Substitutions in a nanobody against a Chryseobacterium Arm domain

The surface covered by this 122-residue nanobody combined loops, a short stretch of strand and a helical face. It belonged to an Arm DNA-binding domain-containing protein from an unclassified Chryseobacterium. All structures and binding changes here came from computation, not from the lab.

Target sequence: MEINKLNILFVISKSRINKVGLAPLFCRITYQDERKQFAIGLFINPSHWQNTKQKAHPPNEHNKFINSQLSLIKNEINQAFLFLQLQKTDFDTEKIYKQYKGETQNEDKDINGCIQLP

Starting nanobody: QVQLVESGGGSAQPGGSLRLSCAVSGSGFIVYEAGWFRQAPGKQRELVARIKLANGDTNYADSVKGRFTISRDNGWNTVYLQSNSLKPEDSAVYYCNVGTVGFLTLKPSTYWGQGTQVTVSS

Predicted starting complex, target first:
């Protein structure tokens, strides 16, 4: 494992299956031997998760939606990582997570019609 | 929006068979449970058969065990009730019932079909 490489892994929690039989998905980032895991707000039929391939299968409507969202999240985390690298300051997994959250949570529109930008 | 359309009802002789179908349409949801209920005139609606997404568990009313089989296609687009060895007391309107959950909200909802008449001659 390269010390300066960001590793992004998606995991499900079979111990947290909800009342309708769906497991929550988490994202785990690893950088410089530090790990940060966080909920990503997605839920999947646990029998549809292919952990080795890091995707949902078979390609039904729900699983296609899940895979699209995982690809987007991975892109957004990599963008946060690149931004921090270009600032030439030290950072850890917590700072990567906070950067990712700041970039993605500012995309939501205000109920009163105002757009909130970073 | 979820829509349910039942089919396969009709008339049968005692000992005959009918295959009921429930077509589930719409987008943005997962079917996590489906069932068939029936209601004869002057009686309360009763469970006939139910199947769960998570483990495939089935549950049958005692009056239909060994005669009726609930199933579904792999995509949960259609839920079936194979009704064998029909008896006059099986005559009723049969209703499809599905439990859904949205992809994002995870809010459960329940939907009923319009019903399909099954009549077994006495």
């Amino acid at each position: 494992m390269e010390i300066n490489k960001l590793n992004i892994l998606f995991v499900i929690s079979k111990s947290r299956i909800n009342k309708v039989g769906l497991a929550p998905l988490f994202c785990r980032i690893t950088y410089q031997d530090e790990r940060k895991q966080f909920a990503i707000g997605l839920f999947i039929n646990p029998s549809h998760w292919q952990n080795t391939k890091q995707k949902a299968h078979p390609p039904n409507e729900h699983n296609k939606f899940i895979n699209s969202q995982l690809s987007l999240i991975k892109n957004e985390i990599n963008q946060a990582f690149l931004f921090l690298q270009l600032q030439k300051t030290d950072f850890d997994t917590e700072k990567i997570y906070k950067q990712y959250k700041g970039e993605t949570q500012n995309e939501d529109k205000d109920i009163n019609g105002c757009i909130q930008l970073p | 929006q979820v829509q349910l359309v039942e089919s396969g009802g009709g008339s049968a002789q005692p000992g005959g068979s009918l295959r009921l179908s429930c077509a589930v349409s719409g987008s943005g949801f997962i079917v996590y449970e489906a069932g068939w209920f029936r209601q004869a005139p002057g009686k309360q609606r009763e469970l006939v058969a139910r199947i769960k997404l998570a483990n495939g568990d089935t549950n049958y009313a005692d009056s239909v065990k060994g005669r009726f089989t609930i199933s579904r296609d792999n995509g949960w687009n259609t839920v079936y009730l194979q009704s064998n060895s029909l008896k006059p007391e099986d005559s009723a309107v049969y209703y499809c019932n599905v439990g859904t959950v949205g992809f994002l909200t995870l809010k459960p909802s329940t939907y009923w079909g319009q019903g399909t008449q099954v009549t077994v001659s006495s």

Numbering runs sequentially along each chain, without an antibody scheme. Every substitution was in the nanobody, and each mutant was built from and compared with the best design so far, called the working design.

1. Think of Phe29Tyr with Leu53Ser as a predicted downgrade to binding. Phe29 in CDR1 had made no steady target contact, and Leu53 in CDR2 had only grazed target Asn45. The mutant had no reliable pose, which such slight contacts did little to explain.

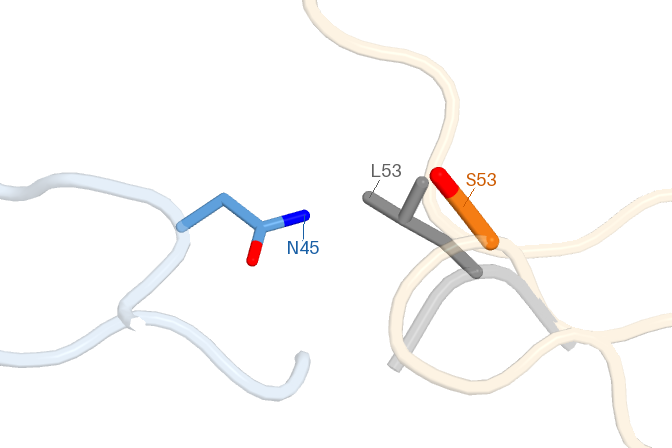
Leu53Ser near target Asn45, with the old side chain in gray, the new one in orange and the target in blue. In every panel, a dashed line is a polar contact in that particular model; a bond that most other predictions lack is treated as absent in the text.

2. Leu53Ala, Val101Pro and Phe103Leu drew a computed call of worse. In CDR3, Val101 had rested on target Val20, and Phe103 against target Glu61, His62 and Phe65. No convincing pose remained. Proline may have constrained the loop, or leucine may have covered the helix less fully than the ring.

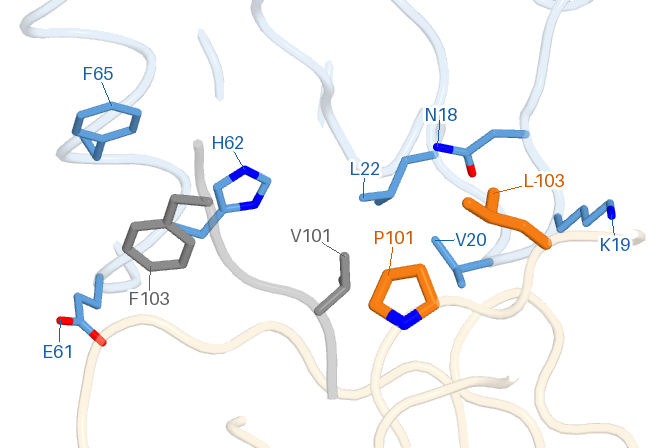
Val101Pro and Phe103Leu, overlaid on the earlier pose, with target Val20, Glu61, His62 and Phe65.

3. Consider Ile30Leu with Leu106Gly, which tended to worsen predicted binding. Ile30 in CDR1 had lain against target His62, and Leu106 in CDR3 against Phe43 on the target's strand. The mutant could not be placed confidently. Glycine has no side chain to cover an aromatic ring, a plausible but unisolated cause.

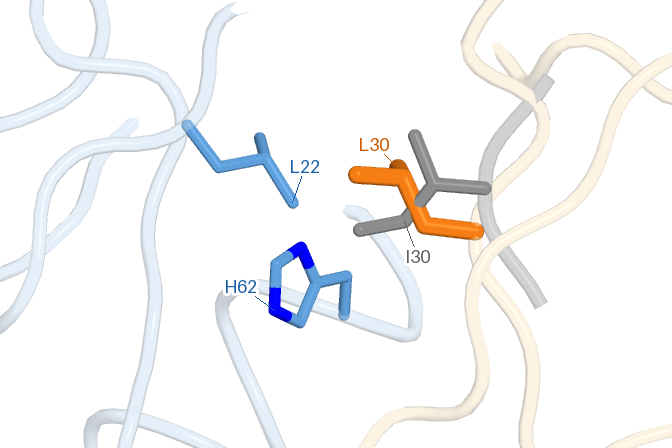
Ile30Leu beside target Leu22 and His62.

4. The binder with Gly26Phe, Phe103Gly and Leu104Tyr was expected to bind less avidly than the working design. Gly26 in CDR1 had brushed target Glu61, while Phe103 and Leu104 had both leaned on target Phe65. Stripping one side chain and enlarging its neighbour may have spoiled that fit, though the pose was too uncertain to tell.

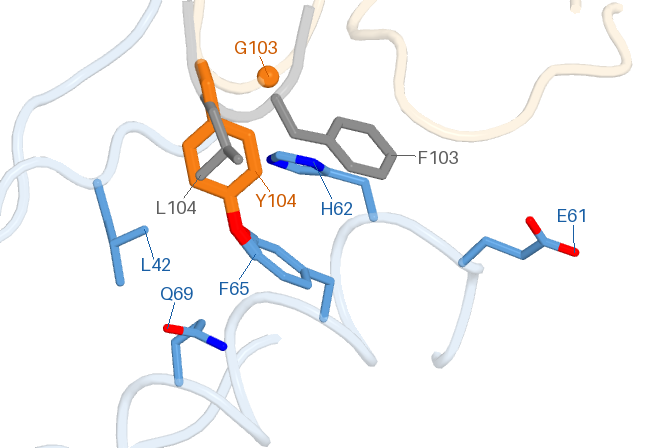
Phe103Gly and Leu104Tyr with target Glu61, His62 and Phe65.

5. With Thr100Val and Leu104Gln installed, the nanobody was modelled as a superior binder. Neither residue at CDR3 position 100 held a steady target contact, and Gln104 lay against target Phe65 as leucine had. The contacts therefore left the gain unexplained, though valine may have influenced the loop's shape. Both substitutions entered the working design.

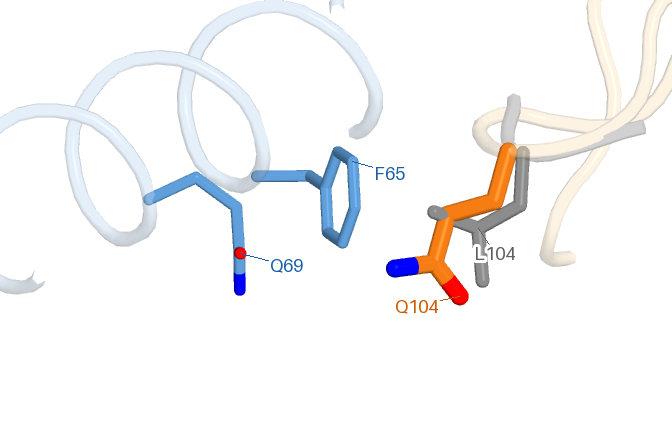
Leu104Gln beside target Phe65 and Gln69.

6. With Ile30Arg, Leu53Tyr and Phe103Tyr in place, the binder appeared in the prediction to underperform the working design badly. Ile30 had by now been touching target Leu22 as well as His62, and Leu53 had skimmed target Val20, Leu22 and Asn45. No dependable pose emerged. Larger, more polar side chains may have suited this partly greasy patch poorly.

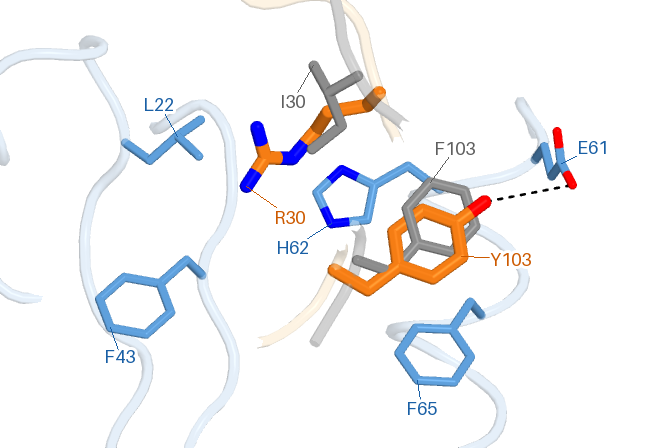
Ile30Arg and Phe103Tyr with target Leu22, Glu61, His62 and Phe65.

7. Think of Gly28Tyr, Leu53Phe and Phe103Leu as a large predicted downgrade. The backbone of Gly28 in CDR1 had hydrogen-bonded to target Glu61, which Phe103 also touched. The mutant's placement was uncertain. A bulky side chain at 28 could have hindered that close backbone approach, but the other substitutions might equally have been responsible.

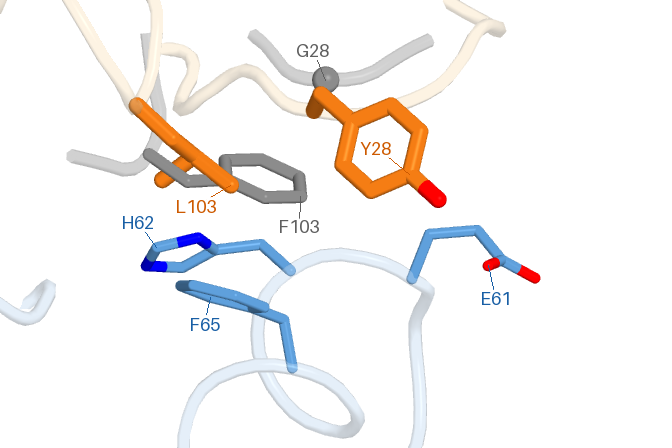
Gly28Tyr and Phe103Leu with target Glu61, His62 and Phe65.

8. For Ile30Val, Val101Ile and Phe103Tyr, the computed call was far worse. The original residues had met target Leu22 and His62, Val20, and the helical face, respectively, and no trustworthy pose replaced that arrangement. Each change was chemically modest, suggesting that small shape differences mattered when combined.

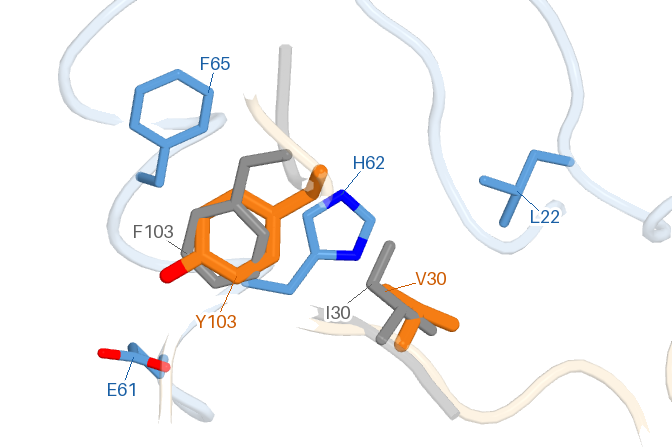
Ile30Val and Phe103Tyr with target Leu22, Glu61, His62 and Phe65.

9. Consider Ile30Pro, Tyr32His and Phe103Leu, which sharply worsened predicted binding. Tyr32 in CDR1 had covered target Val20, while Ile30 and Phe103 had shared target His62. The model found no firm placement. All three replacements were smaller, so lost packing was a reasonable guess, as was proline distorting CDR1.

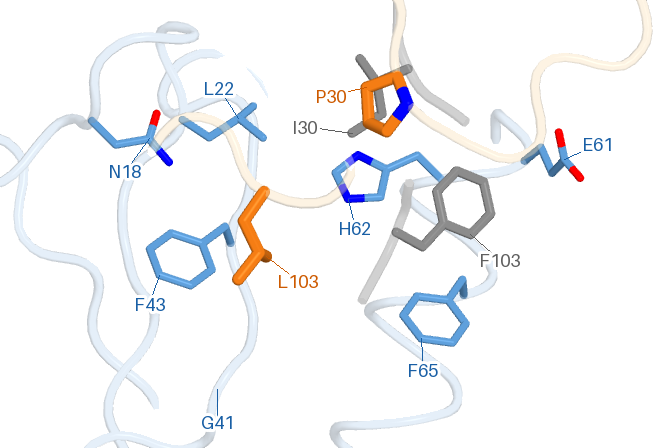
Ile30Pro and Phe103Leu, overlaid on the earlier pose, with target Leu22, Glu61, His62 and Phe65.

10. The binder with Lys52Gln, Gln104Leu and Leu106Val was expected to bind more avidly than the working design. Position 52 in CDR2 had no steady target contact before or after losing its positive charge. The restored Leu104 sat on target Phe65, and the shorter Val106 still reached target Phe43. With the same partners retained, the source of the gain was unclear. All three were carried forward.

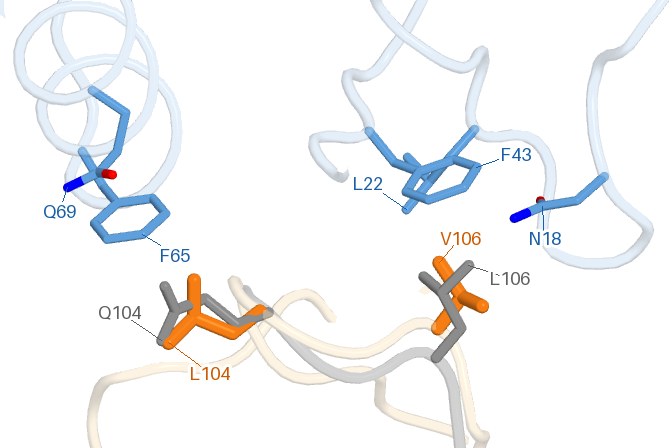
Gln104Leu and Leu106Val with target Phe43 and Phe65.

11. With Ser27Thr, Tyr32Phe and Val101Thr installed, the nanobody was modelled as a much inferior binder. Ser27 in CDR1 had only grazed target Glu61, but Tyr32 and Val101 had both pressed against target Val20. No reliable pose was found. Removing one hydroxyl and adding another around that nonpolar side chain may have unsettled the patch.

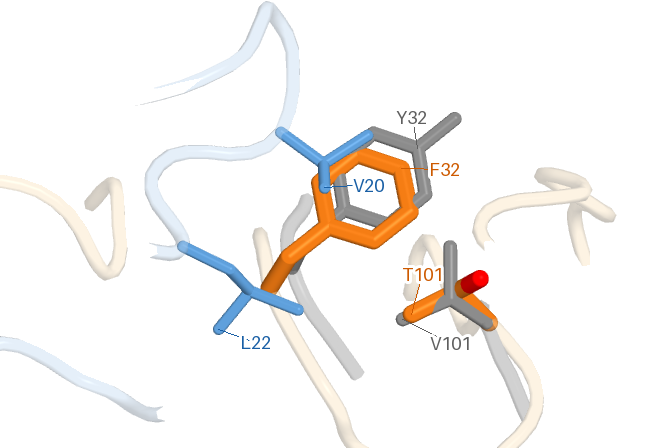
Tyr32Phe and Val101Thr beside target Val20 and Leu22.

12. With Ser27Asn and Ile30Leu in place, the binder appeared to fall short of the working design in predicted binding. Asn27 made fuller contact with target Glu61 than serine had, while Leu30 lay on target Leu22 instead of His62. Isoleucine's branching may have suited the histidine better, although the pairing prevented a firm assignment.

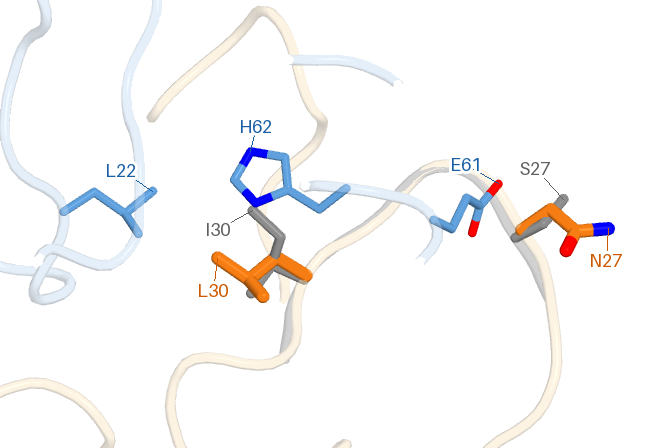
Ser27Asn and Ile30Leu with target Leu22, Glu61 and His62.

13. Think of Ser27Arg with Phe103Tyr as a computed downgrade. Arg27 turned a glancing contact with target Glu61 into packing and a salt bridge. Tyr103 kept phenylalanine's partners and added hydrogen bonds to Glu61 and the target's His62 backbone. These additions did not explain the loss, though polar groups must give up water to form such bonds and do not always repay the cost.

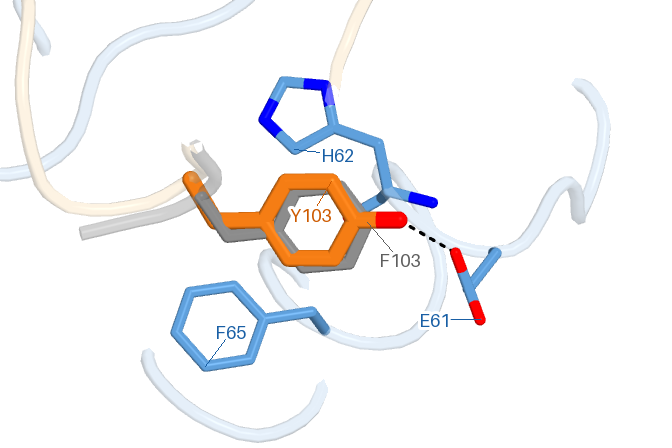
Phe103Tyr with target Glu61, His62 and Phe65.

14. Leu104Ile with Val106Leu drew a predicted call of worse. Position 104 stayed on target Phe65 and position 106 on target Phe43, while binder Ile30 gained contact with target Leu22. Nothing there accounted for the decline, although isoleucine's branch near the backbone may have fitted less well at 104.

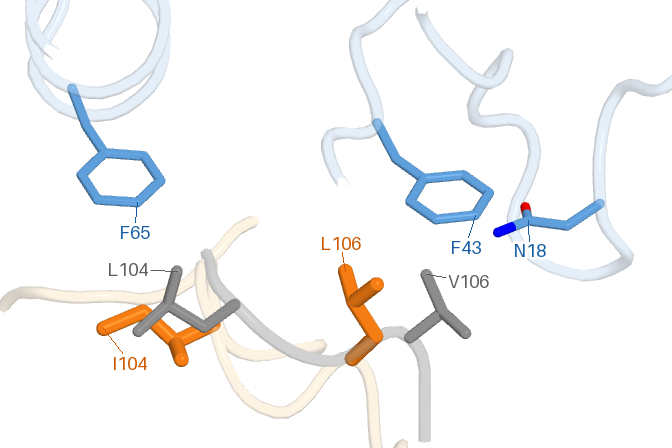
Leu104Ile and Val106Leu with target Phe43 and Phe65.

15. Consider Phe103Arg, Val106Leu and Lys107Glu, which greatly improved predicted binding. Arg103 formed a salt bridge with target Glu61, where phenylalanine had merely packed, and still lay against His62 and Phe65. Arginine's long stem and flat, charged tip plausibly suited this mixed acidic and aromatic site. Leu106 stayed on target Phe43, and position 107 in CDR3 remained without steady contact.

Elsewhere, binder Ser27, Ile30 and Leu53 gained packing with target Glu61, Leu22 and Gly21, respectively, while binder Val101 left target Val20. All three substitutions joined the working design, with their separate contributions unresolved.

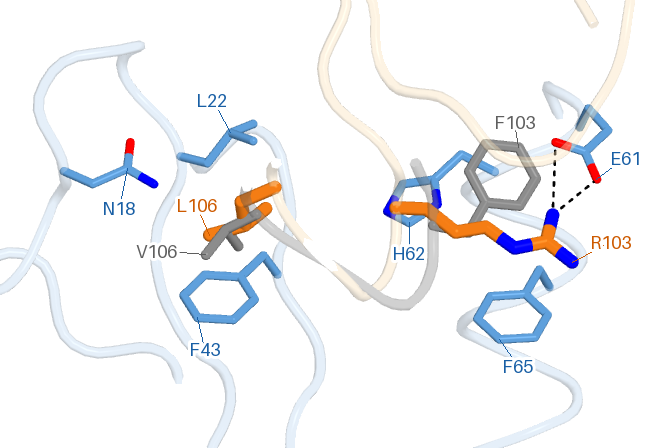
Phe103Arg and Val106Leu with target Phe43, Glu61, His62 and Phe65.

16. The binder with Gly28Ser, Ile30His and Tyr32Arg was expected to bind far less avidly than the working design. These CDR1 positions had supplied the backbone hydrogen bond to target Glu61 and the packing against Leu22, His62 and Val20. No credible pose survived, perhaps because polar replacements suited the nonpolar partners poorly.

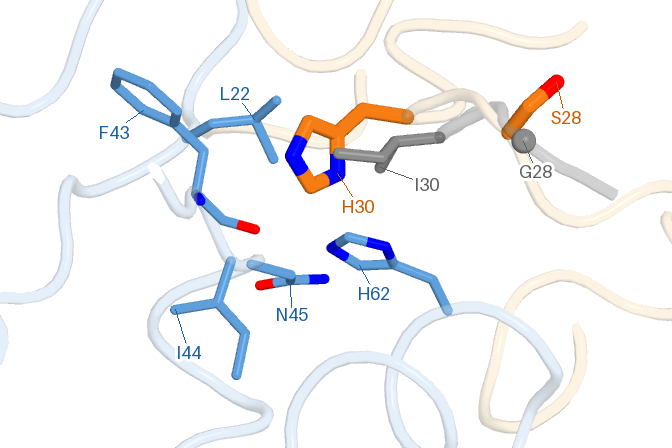
Gly28Ser and Ile30His, overlaid on the earlier pose, with target Leu22 and His62.

17. With Gly102Asp and Arg103Phe installed, the nanobody was modelled as a far inferior binder. Phe103 touched target Glu61, His62 and Phe65, but the salt bridge was gone. Binder Ser27 also lost Glu61, and framework residues Asn74 and Gly75 lost their contacts with target Pro58 and Asn60, respectively. This supported a role for arginine, although Asp102, which like glycine made no steady contact, could have disturbed the loop.

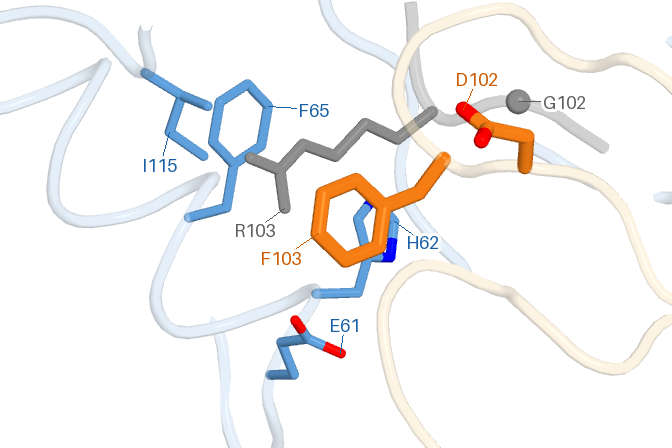
Gly102Asp and Arg103Phe with target Glu61, His62 and Phe65.

The best design overall was mutant 15, which had a confidently modelled interface and far better predicted binding than the start. Its net substitutions were Lys52Gln, Thr100Val, Phe103Arg and Lys107Glu.

Final nanobody: QVQLVESGGGSAQPGGSLRLSCAVSGSGFIVYEAGWFRQAPGKQRELVARIQLANGDTNYADSVKGRFTISRDNGWNTVYLQSNSLKPEDSAVYYCNVGVVGRLTLEPSTYWGQGTQVTVSS

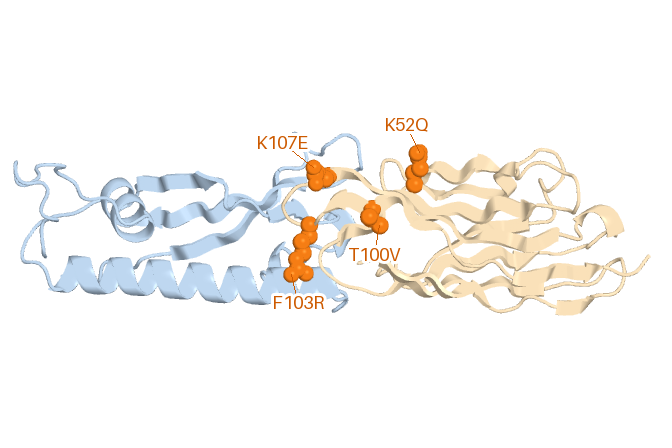
The whole final complex, with the target in pale blue, the binder in pale orange and side chains that differ from the start as orange spheres.

On the target's helix, the predictions favored arginine at binder position 103, pairing with Glu61 while lying against His62 and Phe65. Around it they favored a small Ser27 and Gly28 beside target Glu61, Ile30 across target Leu22 and His62, and Tyr32 on target Val20. Leu53 covered target Gly21, Leu22 and Asn45. Framework Asn74 and Gly75 added backbone hydrogen bonds to target His48 and Asn60, respectively, but were never varied.

The target's exposed phenylalanines took mainly aliphatic partners: leucine at 104 for Phe65, with glutamine also tolerated, and leucine or valine at 106 for Phe43. The predictions argued against replacing Gly28, Ile30, Tyr32 or Leu53, putting leucine, glycine or tyrosine at 103, or adding polar bonds for their own sake. Because every mutant combined substitutions, those cautions applied more firmly to the combinations than to any single residue.